Designing a Minibinder Against FlgC

The surface that this binder covered was a largely helical face of the flagellar protein FlgC from Thermodesulfobacteriota. It combined a hydrophobic stretch and several polar side chains near the start of the chain with a patch of acidic and hydrophobic residues near the end. The binder, a miniprotein of 92 residues, lay across it using its first and fourth helices.

Target sequence: MIPAFNSALSGMQAFGTKIESNANNIANVSSEGFKKTRVTLSSQAPQGVKASVETVDKPGMIRLEETSEGTEAVELSNVDLAEELPESQLNVRFYQANMKTVEAADEMMESLLNIKG

Starting binder: DKFRRIVRRFIRYLEEGGIIESIKNPKHRRAVERAVRMLRAWLAGKASASELRRMIRELERAEREAGKKDPETREYLELLRQLLGIALLQVQ

Predicted structure:
Amino acid sequence: MIPAFNSALSGMQAFGTKIESNANNIANVSSEGFKKTRVTLSSQAPQGVKASVETVDKPGMIRLEETSEGTEAVELSNVDLAEELPESQLNVRFYQANMKTVEAADEMMESLLNIKG
Amino acid sequence: DKFRRIVRRFIRYLEEGGIIESIKNPKHRRAVERAVRMLRAWLAGKASASELRRMIRELERAEREAGKKDPETREYLELLRQLLGIALLQVQ
């Protein structure tokens, strides 16, 4: 019970972190010079997953924009919504799957507390 | 919210089951007690992100110290760290 509980909680935390990263990237898609974050998951002993967050330093595209004061160079963010939006939806589904496992373990714990209490 | 209910029930499980008292290492027992207080503060809306991060780091150290010598205590420390990690996501 406790190891399965820990494994599912680690999944919730990992995919929750990925959702936060996706949301931050999406919120900053139009922010000049913004560098997106990427979350990498790895296995952790004895069970579960660990999230590592990194800034992706790939340069955004440079766009020349005409203003009333002349031509200005603007570095766009390096965020790609065609990548971020589907990834965000997938991460939500994995988060929810892990939450259902946590709920099942919680129901078992409730039964144990009632018996022992 | 379902997650808050789960946190409340786990705290009760630790406190009512004699689990905290069974922890042999007093440093780890105190870490568990502090983590429970932090989760209660979070439930009351009184925990800052910096406080949650600091408690998480304390639990990570305690987990490494417990290691394979005291696997039962390590599992409780790990579970508390993960609950606090999810709590931190909801504060931000």
């Amino acid at each position: 019970m406790i190891p399965a509980f820990n494994s599912a909680l680690s999944g919730m935390q990992a995919f929750g972190t990925k959702i936060e990263s996706n949301a931050n990237n999406i919120a900053n898609v139009s922010s000049e010079g913004f560098k997106k974050t990427r979350v990498t998951l790895s296995s952790q002993a004895p069970q579960g997953v660990k999230a590592s967050v990194e800034t992706v330093d790939k340069p955004g595209m440079i766009r020349l924009e005409e203003t009333s004061e002349g031509t200005e160079a603007v570095e766009l963010s390096n965020v790609d919504l065609a990548e971020e939006l589907p990834e965000s939806q997938l991460n939500v589904r994995f988060y929810q799957a892990n939450m259902k496992t946590v709920e099942a373990a919680d129901e078992m714990m409730e039964s144990l507390l009632n018996i022992k209490g | 919210d379902k997650f808050r209910r789960i946190v409340r029930r786990f705290i009760r499980y630790l406190e009512e089951g004699g689990i905290i008292e069974s922890i042999k290492n007093p440093k780890h027992r105190r870490a568990v007690e502090r983590a429970v207080r932090m989760l209660r503060a979070w439930l009351a809306g009184k925990a800052s992100a910096s406080e949650l991060r600091r408690m998480i780091r304390e639990l990570e150290r305690a987990e490494r110290e417990a290691g394979k010598k005291d696997p039962e205590t390590r599992e409780y420390l790990e579970l508390l760290r993960q609950l606090l990690g999810i709590a931190l996501l909801q504060v931000q």

At the outset, helix 1 of the binder ran along target Glu103, Asp106, Met109, Glu110 and Leu113, while helix 4 followed the target from Ile2 to Glu20. All structures and effects came from calculation and interface scoring, with nothing measured in an experiment. Each trial was built on the running best and compared with it, and only improvements were carried forward. The replaced residues always belonged to the binder.

Trial 1. Arg9→Ile + Arg74→Lys + Gln90→Glu was predicted to destabilize the complex. Arg9, in helix 1, had formed salt bridges with target Asp106 and Glu110 and rested against Leu113. In helix 4, Arg74 had hydrogen-bonded to the backbone of target Ala45, and Gln90 had only grazed Tyr95. The variant could not be placed reliably. Removing a positive charge from the acidic patch was a plausible cause, but the three effects could not be separated.

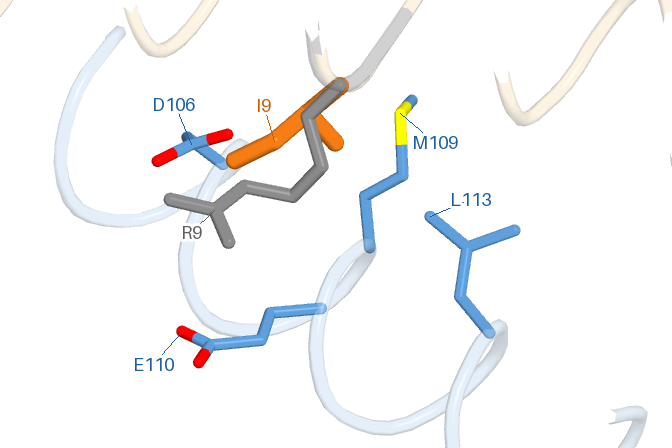
Arg9→Ile overlaid on the earlier pose near target Asp106, Glu110 and Leu113, with the old side chain gray, the new one orange and target residues blue. Dashes in these pictures mark polar contacts in a single prediction; the discussion ignores those that don't recur across predictions.

Trial 2. Arg12→Ile left the score essentially unchanged. Neither side chain at this helix 1 position kept a steady contact with the target, which probably explained the indifference. Binder Arg74 picked up a contact with target Pro46, to no clear benefit, and Arg12 stayed.

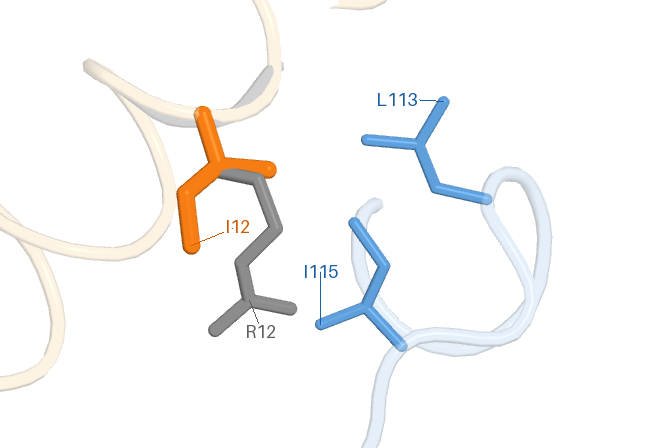
Arg12→Ile with target Leu113 and Ile115.

Trial 3. Gln82→Glu was inferior by the score. From helix 4, the glutamine had lain against target Leu9 and Ser10 and hydrogen-bonded to the Ser10 backbone. With glutamate, no dependable pose emerged. The two have nearly the same shape, so the likely trouble was a charge in the interface, or the loss of the amide's ability to donate hydrogen bonds.

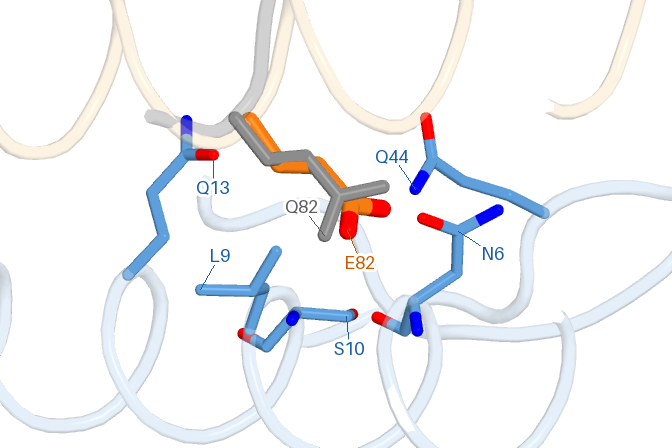
Gln82→Glu with target Asn6, Leu9 and Ser10.

Trial 4. Phe10→Asp was predicted to diminish binding. The helix 1 phenylalanine had made a hydrophobic contact with target Met109, whereas the aspartate variant had no well-defined placement. A short, charged side chain presumably suited these nonpolar surroundings poorly.

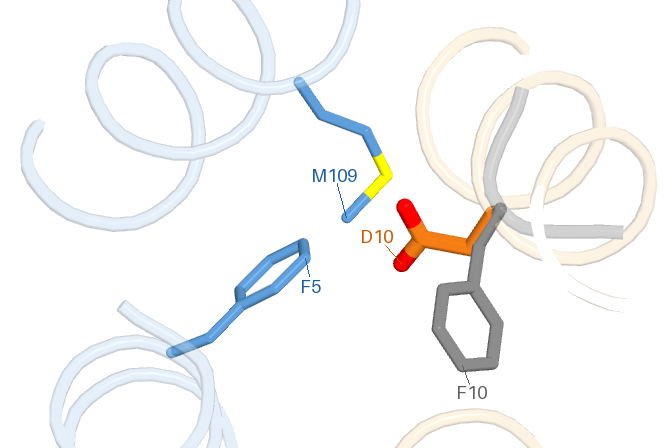
Phe10→Asp overlaid on the earlier pose, with target Phe5 and Met109.

Trial 5. Leu79→Phe was predicted to destabilize the complex. Leu79, in helix 4, had nestled among target Ile2, Phe5, Asn6 and Leu9, with a backbone hydrogen bond to Asn6. Phenylalanine preserved the hydrophobic character, yet the pose became uncertain, suggesting that the ring was too bulky for so close an approach.

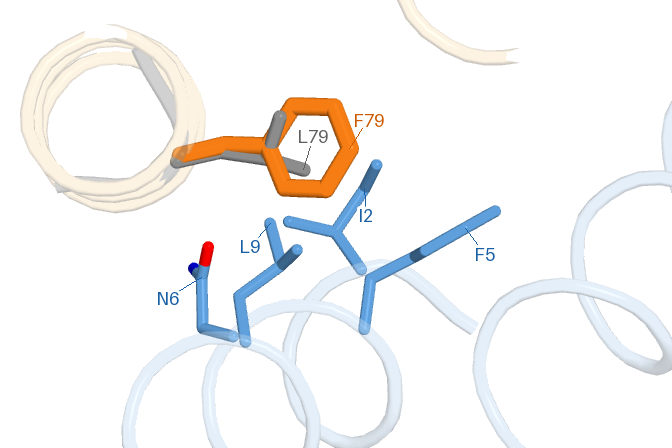
Leu79→Phe with target Ile2, Phe5, Asn6 and Leu9.

Trial 6. Glu78→Lys proved inferior by the score. The glutamate, also in helix 4, had leaned on target Asn6, and reversing its charge left the binder without a convincing position. A carboxylate can accept hydrogen bonds from nearby amides and lysine cannot, although the one packing contact did not establish that explanation.

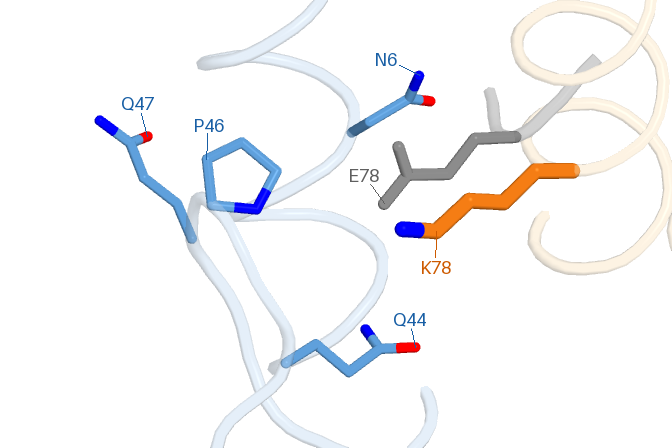
Glu78→Lys with target Asn6, Gln44 and Gln47.

Trial 7. Asp1→Ser + Arg9→His + Tyr13→Arg was predicted to boost binding, and became the running best. Position 1, at the binder's tip, had no steady target contact in either form. His9 gave up the arginine's salt bridges and its Leu113 contact, but still touched target Asp106 and Glu110 and hydrogen-bonded to Asp106. Arg13 kept the tyrosine's packing against target Met109 and Leu113 while adding salt bridges to both acids. Elsewhere, binder Arg12 paired with Glu110, and Phe10 lost its contact with Met109. Arginine's long hydrocarbon stem and charged tip seemed well matched to this mixed patch, though no single replacement could claim the gain.

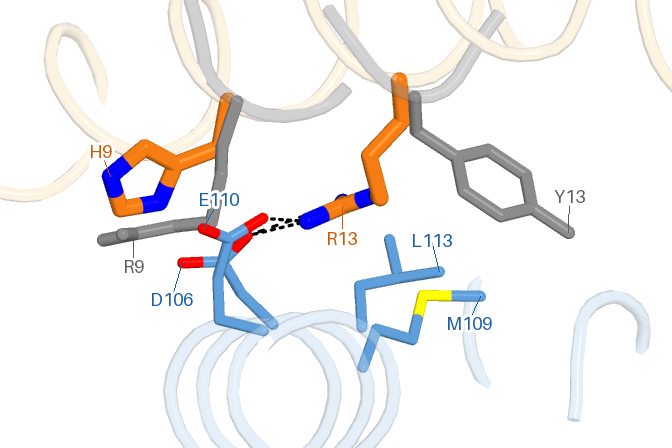
Arg9→His and Tyr13→Arg with target Asp106, Met109, Glu110 and Leu113.

Trial 8. Phe10→Asn + Glu78→Tyr + Gln82→Tyr was far inferior by the score. In the running best, Phe10 had merely brushed target Phe5, Glu78 had touched Asn6, and Gln82 had covered Leu9 and Ser10. No trustworthy pose remained. Two added rings might have crowded the face of helix 4, and position 10 had again turned polar, but the blame could not be divided.

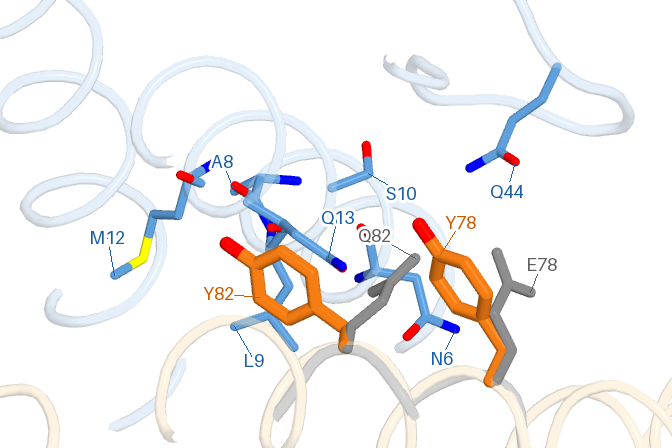
Glu78→Tyr and Gln82→Tyr overlaid on the earlier pose, with target Asn6, Leu9, Ser10 and Gln44.

Trial 9. Gln82→Leu was predicted to destabilize the complex severely. Glutamine's packing against target Leu9 and Ser10 gave way to an unresolved pose. A hydrophobic residue might have seemed natural beside Leu9, but with both leucine and glutamate faring worse, the site appeared to favor a neutral, polar side chain.

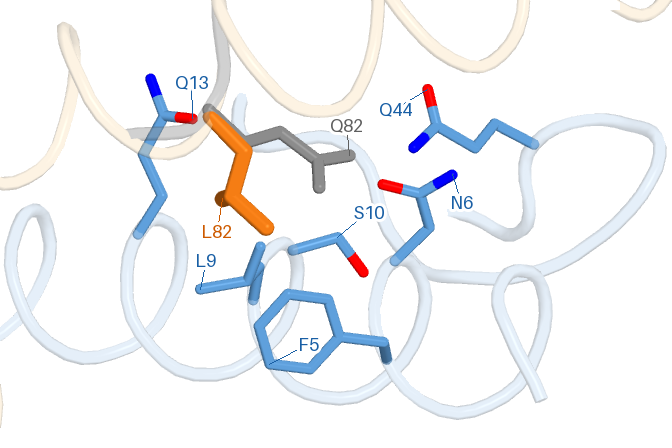
Gln82→Leu overlaid on the earlier pose, with target Asn6, Leu9 and Ser10.

Trial 10. Ile6→Val was superior by the score and was carried forward. The helix 1 isoleucine had touched target Met99, Val102, Glu103 and Asp106; valine, one carbon smaller, exchanged Met99 for Phe5. Binder Phe10 also settled against Phe5, Glu75 hydrogen-bonded to target Asn6, and Glu78 did so to Gln44. Meanwhile binder Glu75 and Tyr76 let go of Ile2, and Leu79 of Leu9. These scattered changes suggested that the smaller side chain allowed both helices to reseat.

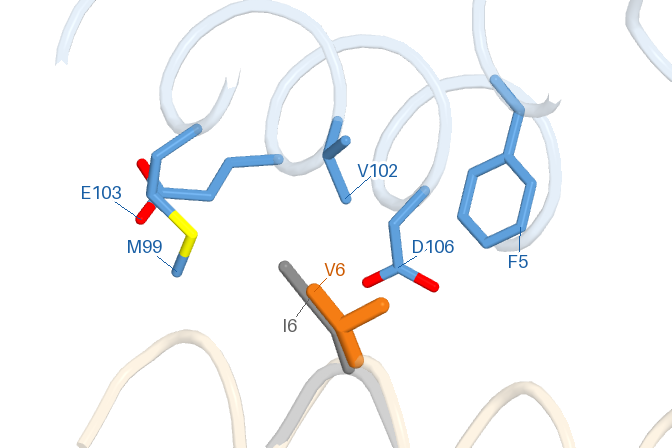
Ile6→Val with target Phe5, Met99, Val102, Glu103 and Asp106.

Trial 11. Tyr76→Ile was predicted to diminish binding. The tyrosine in helix 4 had only skimmed target Met1, and isoleucine made no lasting contact. Binder Val6 also slipped away from target Glu103. Such small differences did not really explain the decline.

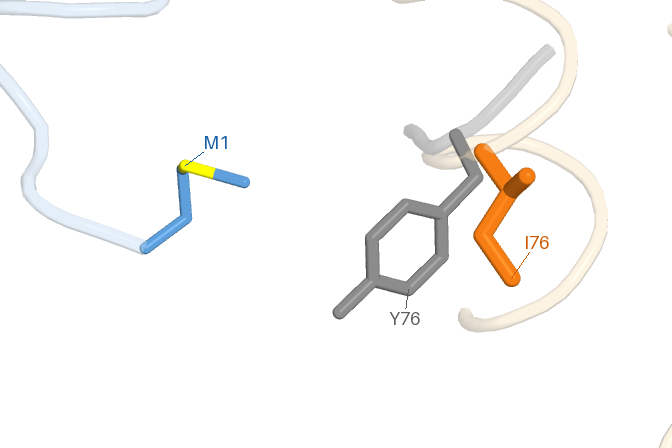
Tyr76→Ile with target Met1.

Trial 12. Glu78→Leu was predicted to diminish binding sharply. Glutamate had been hydrogen-bonding to Gln44 in a target loop, which leucine's side chain could not do, and the variant found no reliable pose. Together with the lysine result, this pointed to a preference for a hydrogen-bond acceptor, perhaps specifically an acidic one.

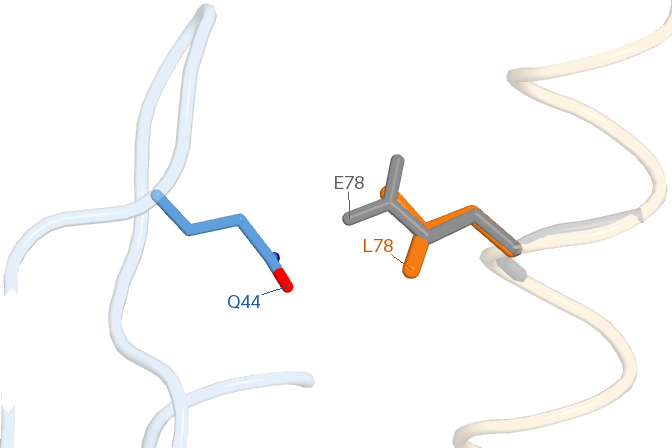
Glu78→Leu overlaid on the earlier pose, with target Gln44.

Trial 13. Arg5→Lys made no appreciable difference to the score. The helix 1 arginine had scarcely reached target Glu107, lysine had no steady partner, and binder Val6 lost touch with Glu103. Conserving the charge at a peripheral position apparently mattered little, and Arg5 was retained.

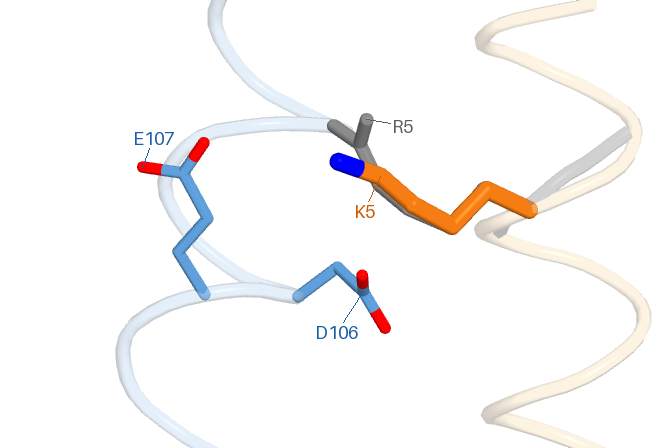
Arg5→Lys with target Asp106 and Glu107.

Trial 14. Val6→Lys was far inferior by the score. Valine had fitted against target Phe5, Val102, Glu103 and Asp106, while the lysine variant could not be positioned with confidence. The neighboring acids might have been expected to welcome a positive charge, but Phe5 and Val102 seemed to set the requirement for something compact and nonpolar.

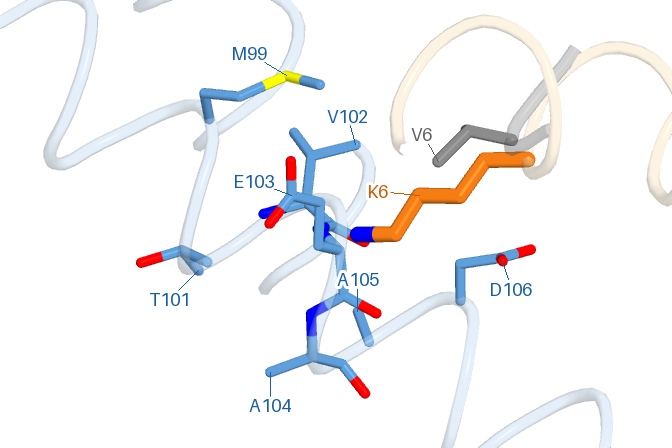
Val6→Lys overlaid on the earlier pose, with target Val102, Glu103 and Asp106.

Trial 15. Arg5→Asn + His9→Val + Gln82→Tyr was predicted to destabilize the complex greatly. Arg5 had been marginal, but His9 had hydrogen-bonded to target Asp106 and touched Glu110, and Gln82 had rested on Leu9 and Ser10. The pose was lost. Valine could not reproduce the histidine's hydrogen bond, and position 82 had already been sensitive, so either or both might have been responsible.

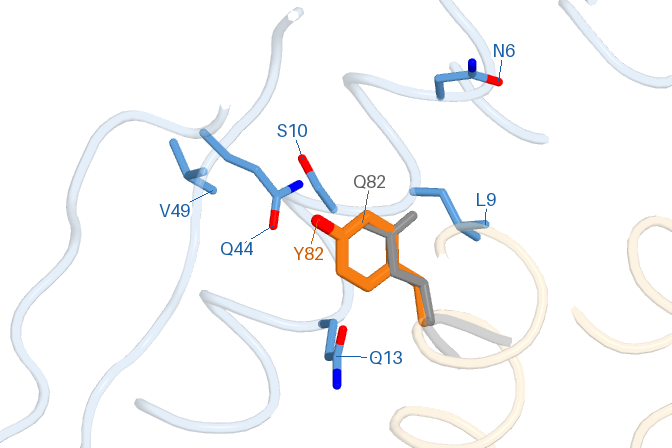
Gln82→Tyr overlaid on the earlier pose, with target Asn6, Leu9, Ser10 and Gln13.

Trial 16. Lys2→Gln + Phe3→Met + Arg13→Lys was predicted to diminish binding by a wide margin. Along helix 1, Lys2 had touched target Glu103, Phe3 had packed against Met12 and Met99, and Arg13 had bridged Asp106 and Glu110 while lying over Met109 and Leu113. No credible pose survived. The replacements looked mild, yet they removed a charge, an aromatic ring and a guanidinium group at once, and their separate costs stayed unknown.

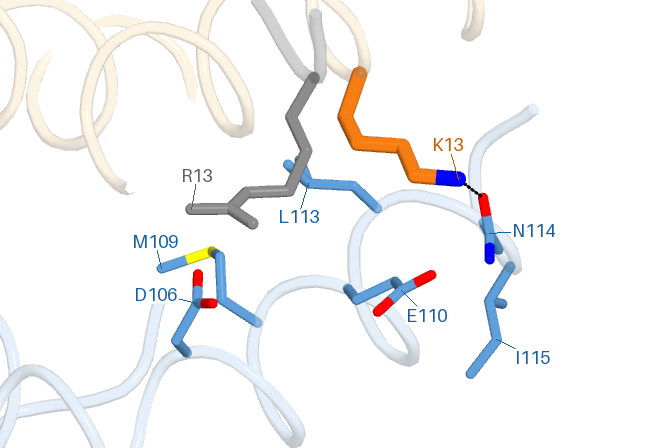
Arg13→Lys with target Asp106, Met109, Glu110 and Leu113.

Trial 17. Ile86→Leu came out inferior by the score. Isoleucine, in helix 4, had contacted target Leu9, Met12 and Gln13, and leucine missed Leu9. Across in helix 1, Phe3 lost target Met12, Val6 lost Glu103 and Phe10 lost Phe5. Since the two residues are isomers, the position of the branch probably governed the fit.

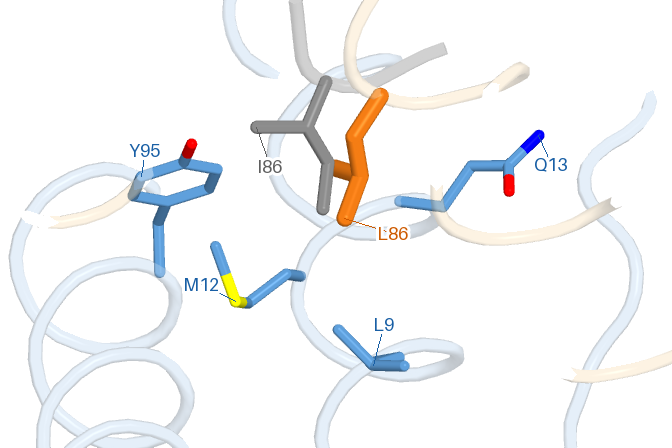
Ile86→Leu with target Leu9, Met12 and Gln13.

Trial 18. Leu79→Ala was predicted to stabilize the complex and was kept. Leucine had by then been touching target Met1, Phe5 and Asn6. Alanine packed only against Phe5, but its backbone hydrogen-bonded to Asn6. Binder Glu75 gained contacts with target Ile2 and Pro3, and its hydrogen bond to Asn6 moved to the backbone. The Val6 contact with Glu103 and the Glu78 bond to Gln44 disappeared. Given the poorer result with phenylalanine, a small residue here probably let the helices sit closer together.

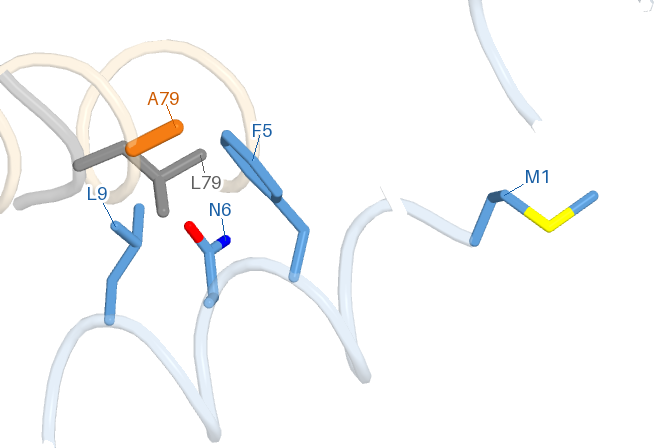
Leu79→Ala with target Met1, Phe5, Asn6 and Leu9.

The best design overall carried Asp1→Ser + Ile6→Val + Arg9→His + Tyr13→Arg + Leu79→Ala. It was far superior to the start by the score, and its interface was predicted with confidence.

Final binder: SKFRRVVRHFIRRLEEGGIIESIKNPKHRRAVERAVRMLRAWLAGKASASELRRMIRELERAEREAGKKDPETREYLEALRQLLGIALLQVQ

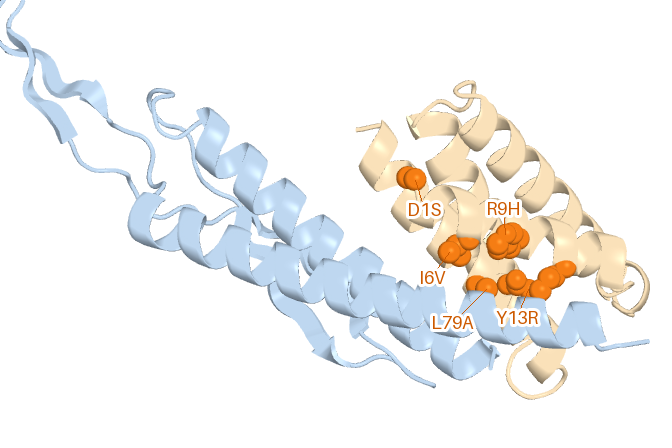
The final complex, with the target pale blue, the binder pale orange and the side chains that differ from the start as orange spheres.

On helix 1, the predictions favored a compact hydrophobic residue at position 6, against target Phe5 and Val102, flanked by Phe3 on Met12 and Met99 and by Phe10 on Phe5. At the acidic patch they favored hydrogen-bond donors and positive charge: binder His9 and Arg13 engaged target Asp106 and Glu110, with Arg13 also covering Met109 and Leu113, although their benefit was seen only in combination.

On helix 4, they favored alanine at position 79 and isoleucine at 86, the latter against target Leu9, Met12 and Gln13. Polar residues had their place too: in the final model, binder Gln82 hydrogen-bonded to target Asn6, and Glu78 to Gln47. Tyrosine was preferred to isoleucine at 76, for unclear reasons.

The changes to avoid, by these predictions, were a charge at 6 or 10, extra bulk at 79, altered branching at 86, and any of the tested departures from Glu78 and Gln82. In the models, this target favored close-fitting hydrophobic side chains, with polar groups placed to meet its amides and acids.